The target is the bacterial nucleoid-associated protein EON80_19780: MLPNIPGLGNLQKQVQKMQEDMARVQTELDNDRIETAAGGGMVKITTNGKGEVLQVVIAPEVVDPEDVEMLQDLIMTAMREANQKAEAHKTEKMNGAMPPGMMGALPKGLF

The starting design is a 94-residue minibinder: SALEKFFRYLMEGLANSDKGELKFTIDGIEITMEYEVEFDDDGKVEKIELDFKPSREDEEAFAIPDLVYNLIQFAYPVATGKPLPIEISVELKN

Predicted complex (target, then binder):
């Protein structure tokens, strides 16, 4: 069934507003700071809203040359959580820039 | 809304096949949009080509390719969380 869409000018205005809102969201994501910690705070990772890692802080107490595996595990845990937090944050911000009905129409398999 | 219905039609069409035609009408202007979607070895979209054949050659008809281009440019980053790595080319055919 071929769609018949009225109001080209109104569609153009809506798309322009969506683009402006997305540009604002992108700037906000660059400036956002998300902190994640593992091991009771022994490893802390800070990302921006896009998931770019900006800082890693490691407590000296977990730096043991005879147990590098524990440090590696803590870092991996913190990085996984930081990635998950940043992704959820980005998704939430970007969804706010898109009309709700269009979110449901995004292709799962195309991209 | 009309935007939501049009967007859904576009996305479902592009996801259905890697090459084909979508037909639609905006404000009485009939458009045949030929498309080709190219994928990389991992199955991710690498390139999208769009060729528009409007029933009229006026200022309104020539705005429709830009509308479609902007909708796709908007959808990819929202769907993937990634910047658009794909090339989108748009041609208007007589």
């Amino acid at each position: 069934m071929l769609p018949n869409i009225p109001g080209l000018g109104n569609l153009q205005k809506q798309v322009q507003k969506m683009q402006e809102d997305m540009a604002r969201v992108q700037t906000e994501l660059d400036n956002d700071r998300i902190e994640t910690a593992a091991g009771g705070g022994m490893v802390k990772i800070t990302t921006n809203g896009k998931g770019e890692v900006l800082q890693v802080v490691i407590a000296p107490e977990v730096v043991d040359p005879e147990d590098v595996e524990m440090l590696q595990d803590l870092i991996m845990t913190a990085m996984r959580e930081a990635n998950q937090k940043a992704e959820a944050h980005k998704t939430e911000k970007m969804n706010g820039a898109m009309p709700p009905g269009m979110m449901g129409a995004l292709p799962k398999g195309l991209f | 809304s009309a935007l939501e219905k049009f967007f859904r039609y576009l996305m479902e069409g592009l996801a259905n096949s890697d090459k084909g035609e979508l037909k639609f009408t905006i404000d009485g202007i009939e458009i045949t949009m030929e498309y080709e979607v190219e994928f990389d070895d991992d199955g991710k979209v690498e390139k999208i080509e769009l060729d528009f054949k409007p029933s009229r050659e006026d200022e309104e008809a020539f705005a429709i390719p830009d509308l479609v281009y902007n909708l796709i440019q908007f959808a990819y980053p929202v769907a993937t969380g990634k910047p658009l790595p794909i090339e989108i080319s748009v041609e208007l055919k007589n």

The site is largely hydrophobic. The binder's first strand pairs with the target's N-terminal loop at P3 and I5. Its first helix meets the target's M102, A105, L106 and P107, while its second lies against a target helix from L8 to M22 and reaches M94, M98 and F111. All structures and outcomes here are computed, with no binding measurements behind them. Each mutant is built from, and compared with, the best design so far, called the working design.

## Mutant 1

A2E + T25I + P77Q is a predicted gain for binding. I25 keeps the backbone hydrogen bonds to target P3 and I5, and its greasier side chain adds contact with target L2. E2 settles against target P6, while Q77, replacing a proline in the second helix, only grazes the target. Better packing or a more regular helix could be responsible. All three mutations enter the working design.

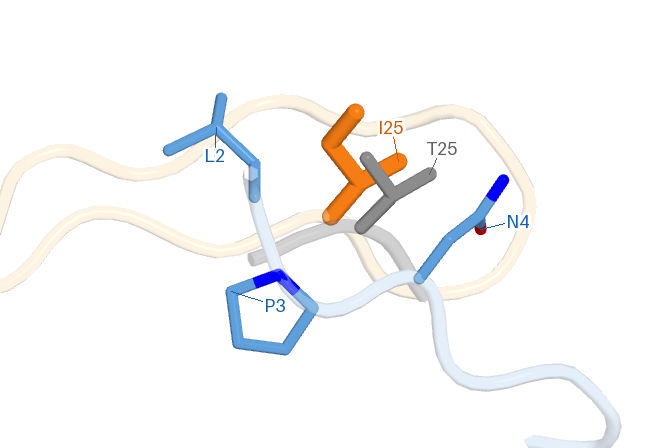
T25I beside target L2, P3 and N4, with the old side chain in gray, the new one in orange and target residues in blue. The close-ups each come from a single predicted structure, whose polar contacts are dashed; the description keeps to bonds found in a majority of the models.

## Mutant 2

Consider K23E + A63Y. It is predicted to hurt binding badly. E23 touches target L2 as the lysine did, and Y63 now rests on target Q12, but elsewhere V45 loses target F111. These contacts do not explain so large a drop, and the pair is discarded.

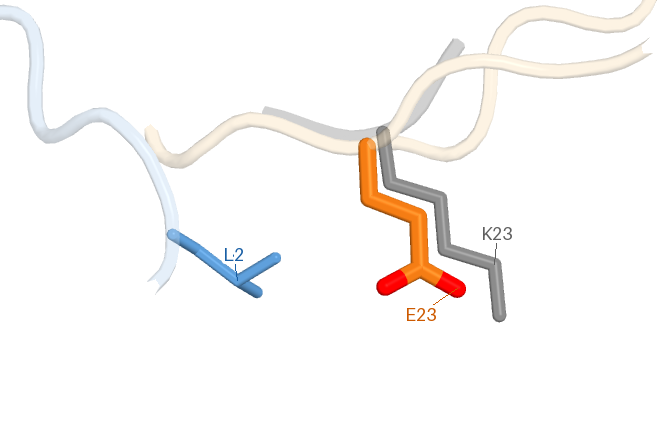
K23E near target L2, with the old binder laid onto the new pose.

## Mutant 3

For Y9V + I26T, the computed effect on binding is unfavorable. V9 still touches target P3. T26 gains a hydrogen bond to the backbone of target I5 but gives up target L8, and neighboring D27 loses its backbone bond to I5. A small polar residue probably serves this hydrophobic patch poorly, though Y9V may share the blame. Neither is kept.

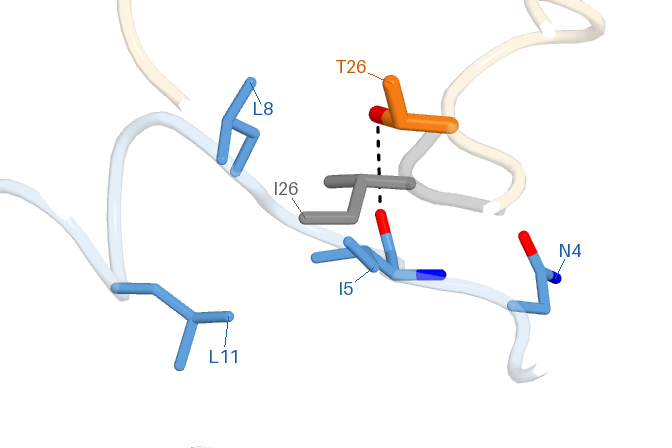
I26T with target N4, I5, L8 and L11.

## Mutant 4

F74A + V78A comes out as a gain for predicted binding. Both side chains shrink: position 74 keeps only target M18, and position 78 keeps target M98 while gaining a backbone hydrogen bond to target N95. Elsewhere, binder M11 picks up target L106 and F111, and A15 reaches target P107. Removing bulk may let the partners settle together more comfortably. Both alanines join the working design.

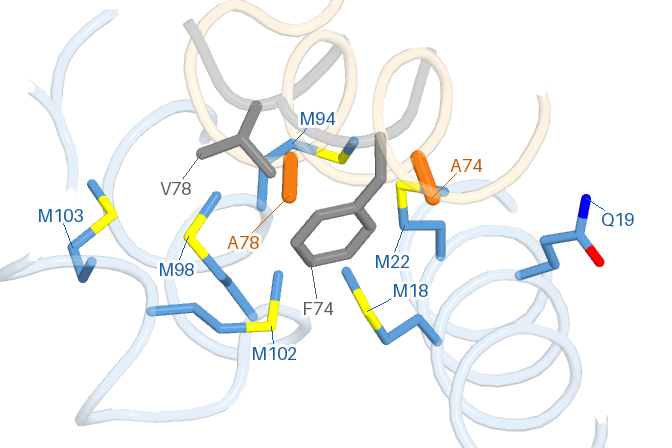
V78A and F74A among target M18, Q19, M22, M94, M98, M102 and M103.

## Mutant 5

Take I25T + E30T + A78Y, which is expected to weaken binding. The threonines at 25 and 30 both let go of target L2. Y78 spreads across target M94, M98, M103 and L106 and hydrogen-bonds to N95, but the backbone-to-backbone bond with N95 disappears. Either the exposed L2 or the bulky ring could be the cost. The working design stands.

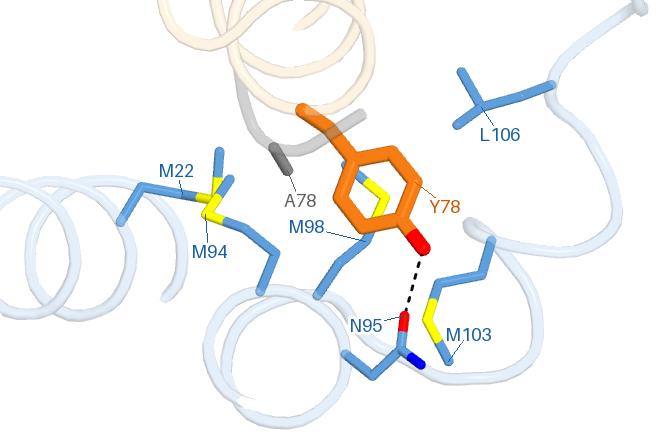
A78Y with target M22, M94, N95, M98, M103 and L106.

## Mutant 6

The modelled effect of S1T + I26Y on binding is strongly unfavorable. Position 1 only brushes target Q14 with either residue, so suspicion falls on position 26. Isoleucine fits against target I5, L8 and L11; tyrosine loses L11, though it adds G7 and a hydrogen bond to the L8 backbone. The ring may be the wrong shape for this patch, and the mutant is dropped.

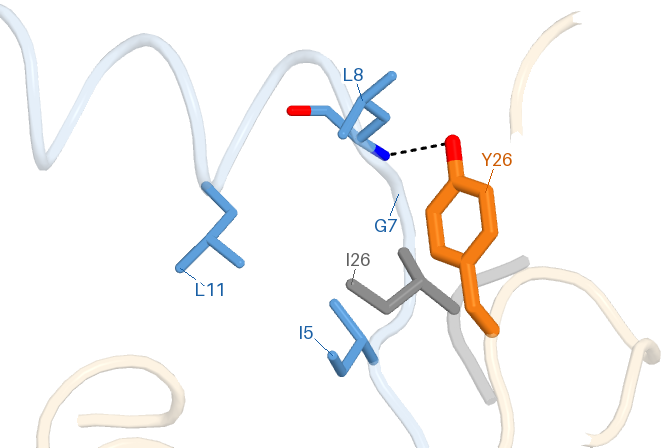
I26Y with target I5, G7, L8 and L11.

## Mutant 7

I64Y makes essentially no difference to predicted binding. Tyrosine lies against target L8 just as isoleucine does, suggesting that either can supply the nonpolar surface needed here. Some contacts along the binder's first helix come and go without net effect. The working design retains I64.

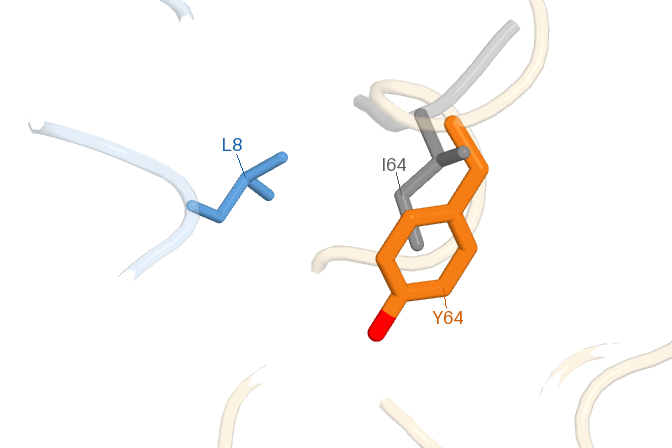
I64Y beside target L8.

## Mutant 8

Now consider E4D + K23R + N70L. It is predicted to hurt binding. E4 hydrogen-bonds to the backbone of target G101 and touches M102; aspartate, one methylene shorter, does neither. R23 maintains contact with target L2, and L70 remains at the fringe of target V15 and Q19. Lost reach at position 4 is the most visible candidate, although it is not tested alone. None is retained.

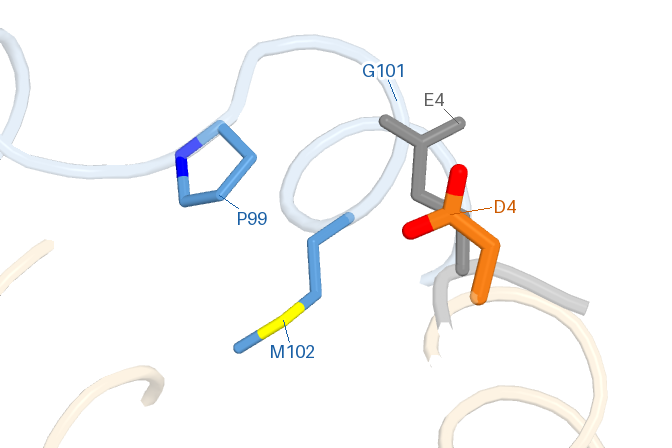
E4D near target P99, G101 and M102.

## Mutant 9

For I25L + I26T + T80D, the computed effect on binding is severely unfavorable. L25 preserves the contacts of isoleucine, but T26 withdraws from target L8 and L11 and hardly reaches I5. D27 again loses its backbone bond to target I5, and the charged D80 abandons target F111. Hydrophobic packing thus suffers at both ends of the target, which probably accounts for the drop. The set is rejected.

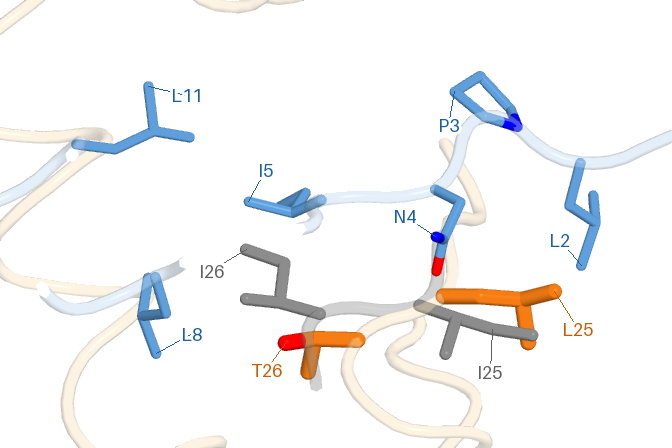
I25L and I26T along target L2, P3, N4, I5, L8 and L11.

## Mutant 10

Y76F + A78Y is a predicted loss for binding. F76 keeps the aromatic contact with target F111. Y78 touches target M22, M94 and M98, but once more forfeits the backbone bond to N95. That repetition suggests tyrosine fits awkwardly here, although the missing hydroxyl at 76 could also matter. The working design is unchanged.

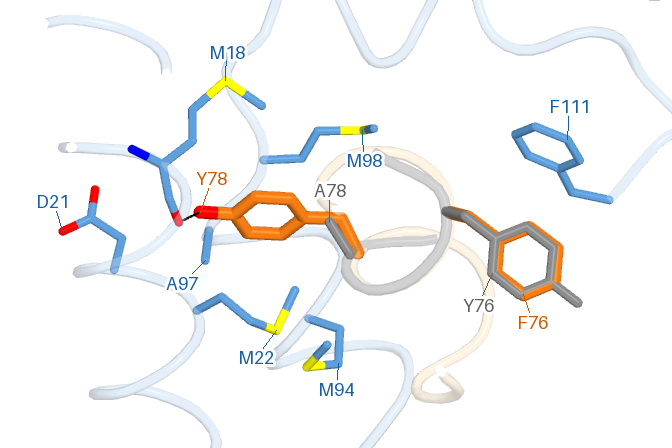
A78Y and Y76F with target M18, D21, M22, M94, A97, M98 and F111.

## Mutant 11

Turn to E30K + A74V, which leaves expected binding about where it was. K30 touches target L2 as glutamate does, so length may count for more than charge there. V74 extends beyond target M18 to Q19 and M22 with no net benefit. Neither mutation is adopted.

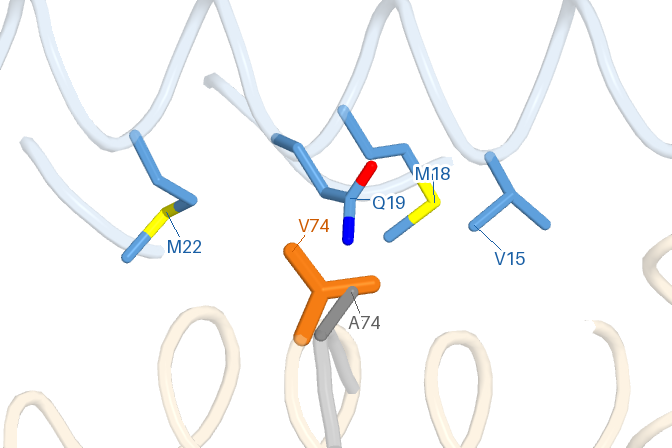
A74V facing target V15, M18, Q19 and M22.

## Mutant 12

The modelled effect of M11H + F39L + Q77Y on binding is sharply unfavorable. Binder M11 nestles among target L106, P107, L110 and F111. Histidine hydrogen-bonds to the L106 backbone but loses P107 and L110, and binder F7, R8 and A15 also shed contacts with this region. L39 gives up a faint touch on target L110, while Y77 adds target Q26. A rigid polar ring plausibly disrupts the cluster around position 11. All three are discarded.

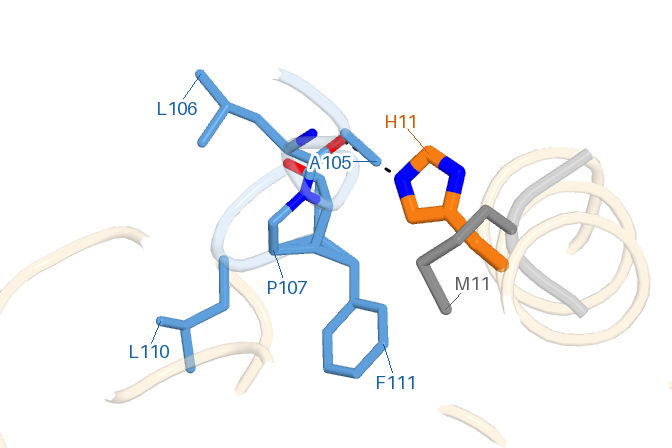
M11H with target A105, L106, P107, L110 and F111.

## Mutant 13

A78L is a gain for predicted binding, and as a lone mutation it earns the credit. Alanine's side chain touches only target M98; leucine also reaches M18, M22, M94 and A97. The backbone bond to target N95 survives, and the backbones of L78 and A79 form further bonds to that residue. Leucine appears to fill this methionine-rich pocket while preserving the backbone geometry that tyrosine disturbs. It enters the working design.

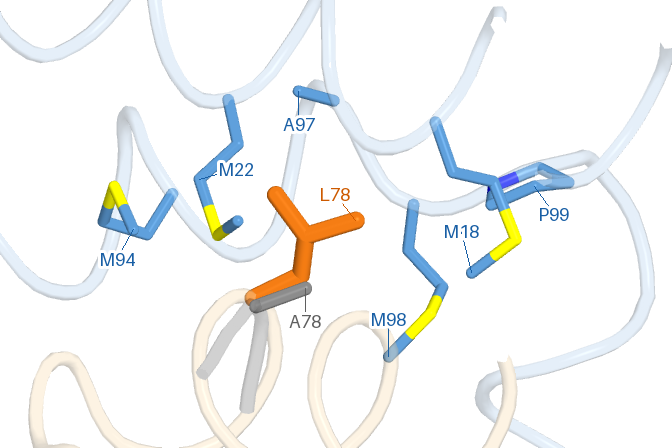
A78L among target M18, M22, M94, A97, M98 and P99.

## Mutant 14

Consider E30D + L71F + A75V. It is expected to weaken binding. The shorter D30 loses target L2, as does I25. F71 and V75 both press onto target M102, with V75 also meeting M18 and M98, while binder L3 loses its own contact with M102. The added bulk may simply displace existing packing. The mutant is set aside.

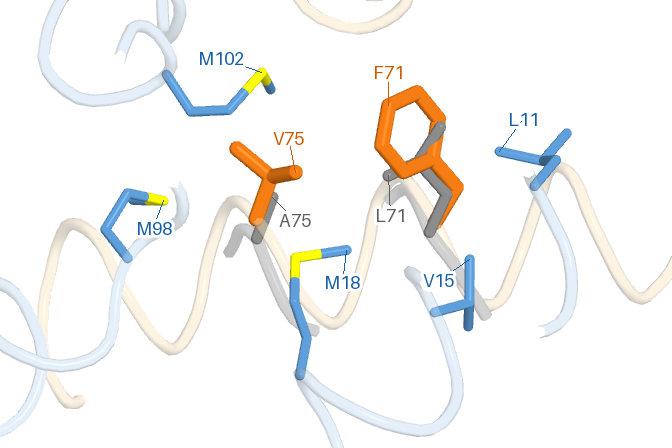
L71F and A75V with target L11, V15, M18, M98 and M102.

## Mutant 15

For R8M + Q77Y, the computed effect on binding is unfavorable. Methionine at 8 loosens the contact arginine makes with target A105. Y77 gains a hydrogen bond to target Q26 and touches M94, but neighboring L78 loses M94 and one of its bonds to target N95. The ring may be competing with the leucine. Neither mutation is carried forward.

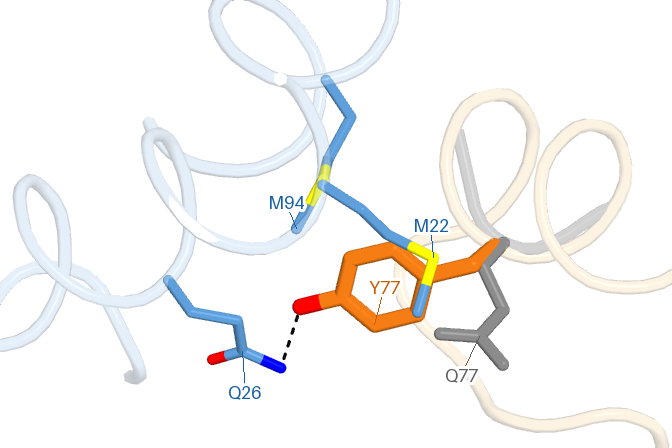
Q77Y beside target M22, Q26 and M94.

## Mutant 16

F39R + E60K + Y76F is a large predicted loss for binding. R39 hydrogen-bonds to the backbone of target L110, while K60 and F76 keep their contacts with target L8 and F111, respectively. However, binder M11 loses F111 and V45 no longer packs against L110. A charge beside the target's hydrophobic tail may unsettle it, but the three effects cannot be separated. The working design stays.

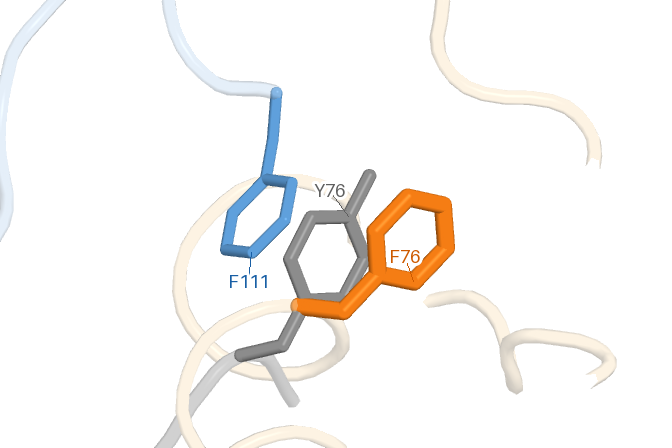
Y76F beside target F111.

## Mutant 17

Take L67I + A74F, which is predicted to hurt binding greatly. I67 trades target V15 for L8, and its β-branched side chain is less suited to a helix. F74 reaches target M22, M98 and M102, while binder L71 loses target M18. Since L78 already contacts M22 and M98, crowding is a reasonable inference, consistent with the gain when F74 was trimmed alongside V78. Both are rejected.

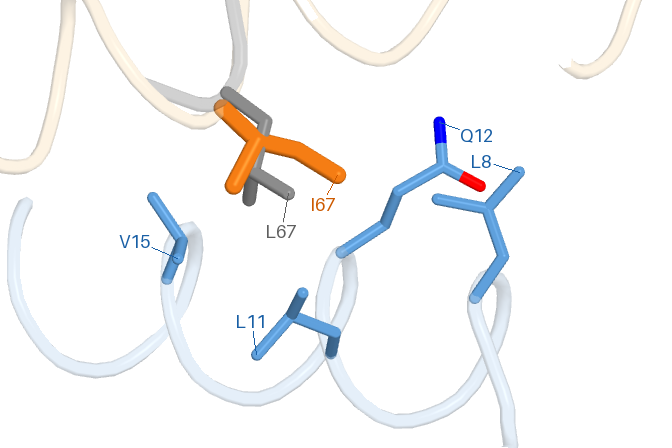
L67I with target L8, L11, Q12 and V15.

## What the target wants

The best design is mutant 13, which carries A2E + T25I + F74A + P77Q + V78L relative to the start. Its predicted binding is far better than the starting design's, and its interface is modelled with confidence.

Its sequence is: SELEKFFRYLMEGLANSDKGELKFIIDGIEITMEYEVEFDDDGKVEKIELDFKPSREDEEAFAIPDLVYNLIQAAYQLATGKPLPIEISVELKN

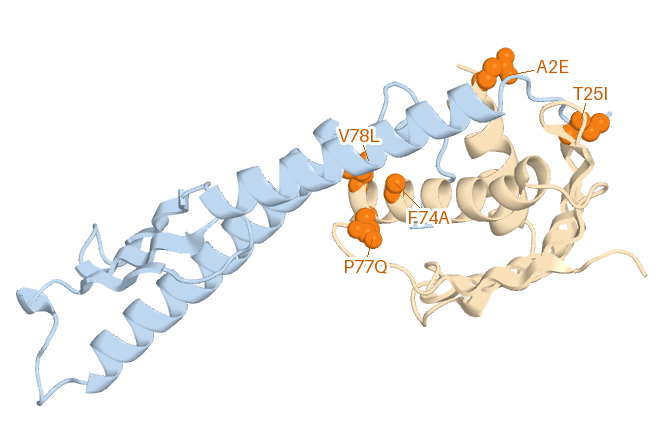
The final complex, with the target in pale blue, the binder in pale orange and side chains that differ from the start as orange spheres.

The predictions favor aliphatic packing around well-placed backbone hydrogen bonds. At the target's N-terminus, binder positions 25 and 27 pair with the backbone, I25 and a long side chain at 30 cover target L2, and I26 fits against target I5, L8 and L11. Every mutant with threonine or tyrosine at 26 fares worse, though each carries other changes.

In the target's methionine-rich pocket, the best-supported preference is leucine at binder position 78, with its backbone bonded to target N95. The predictions also favor small residues at 74 and 75 and leucines at 67 and 71. Position 64 tolerates either isoleucine or tyrosine.

Toward the target's C-terminus, the favored design keeps the flexible, hydrophobic M11 against target L106, P107, L110 and F111, supported by V45 and Y76, with E4 and R8 reaching target G101 and A105. The changes to avoid, on this computed evidence, are new polar or charged groups against that hydrophobic tail and aromatic rings at 71, 74, 77 or 78, whose extra contacts come with losses nearby.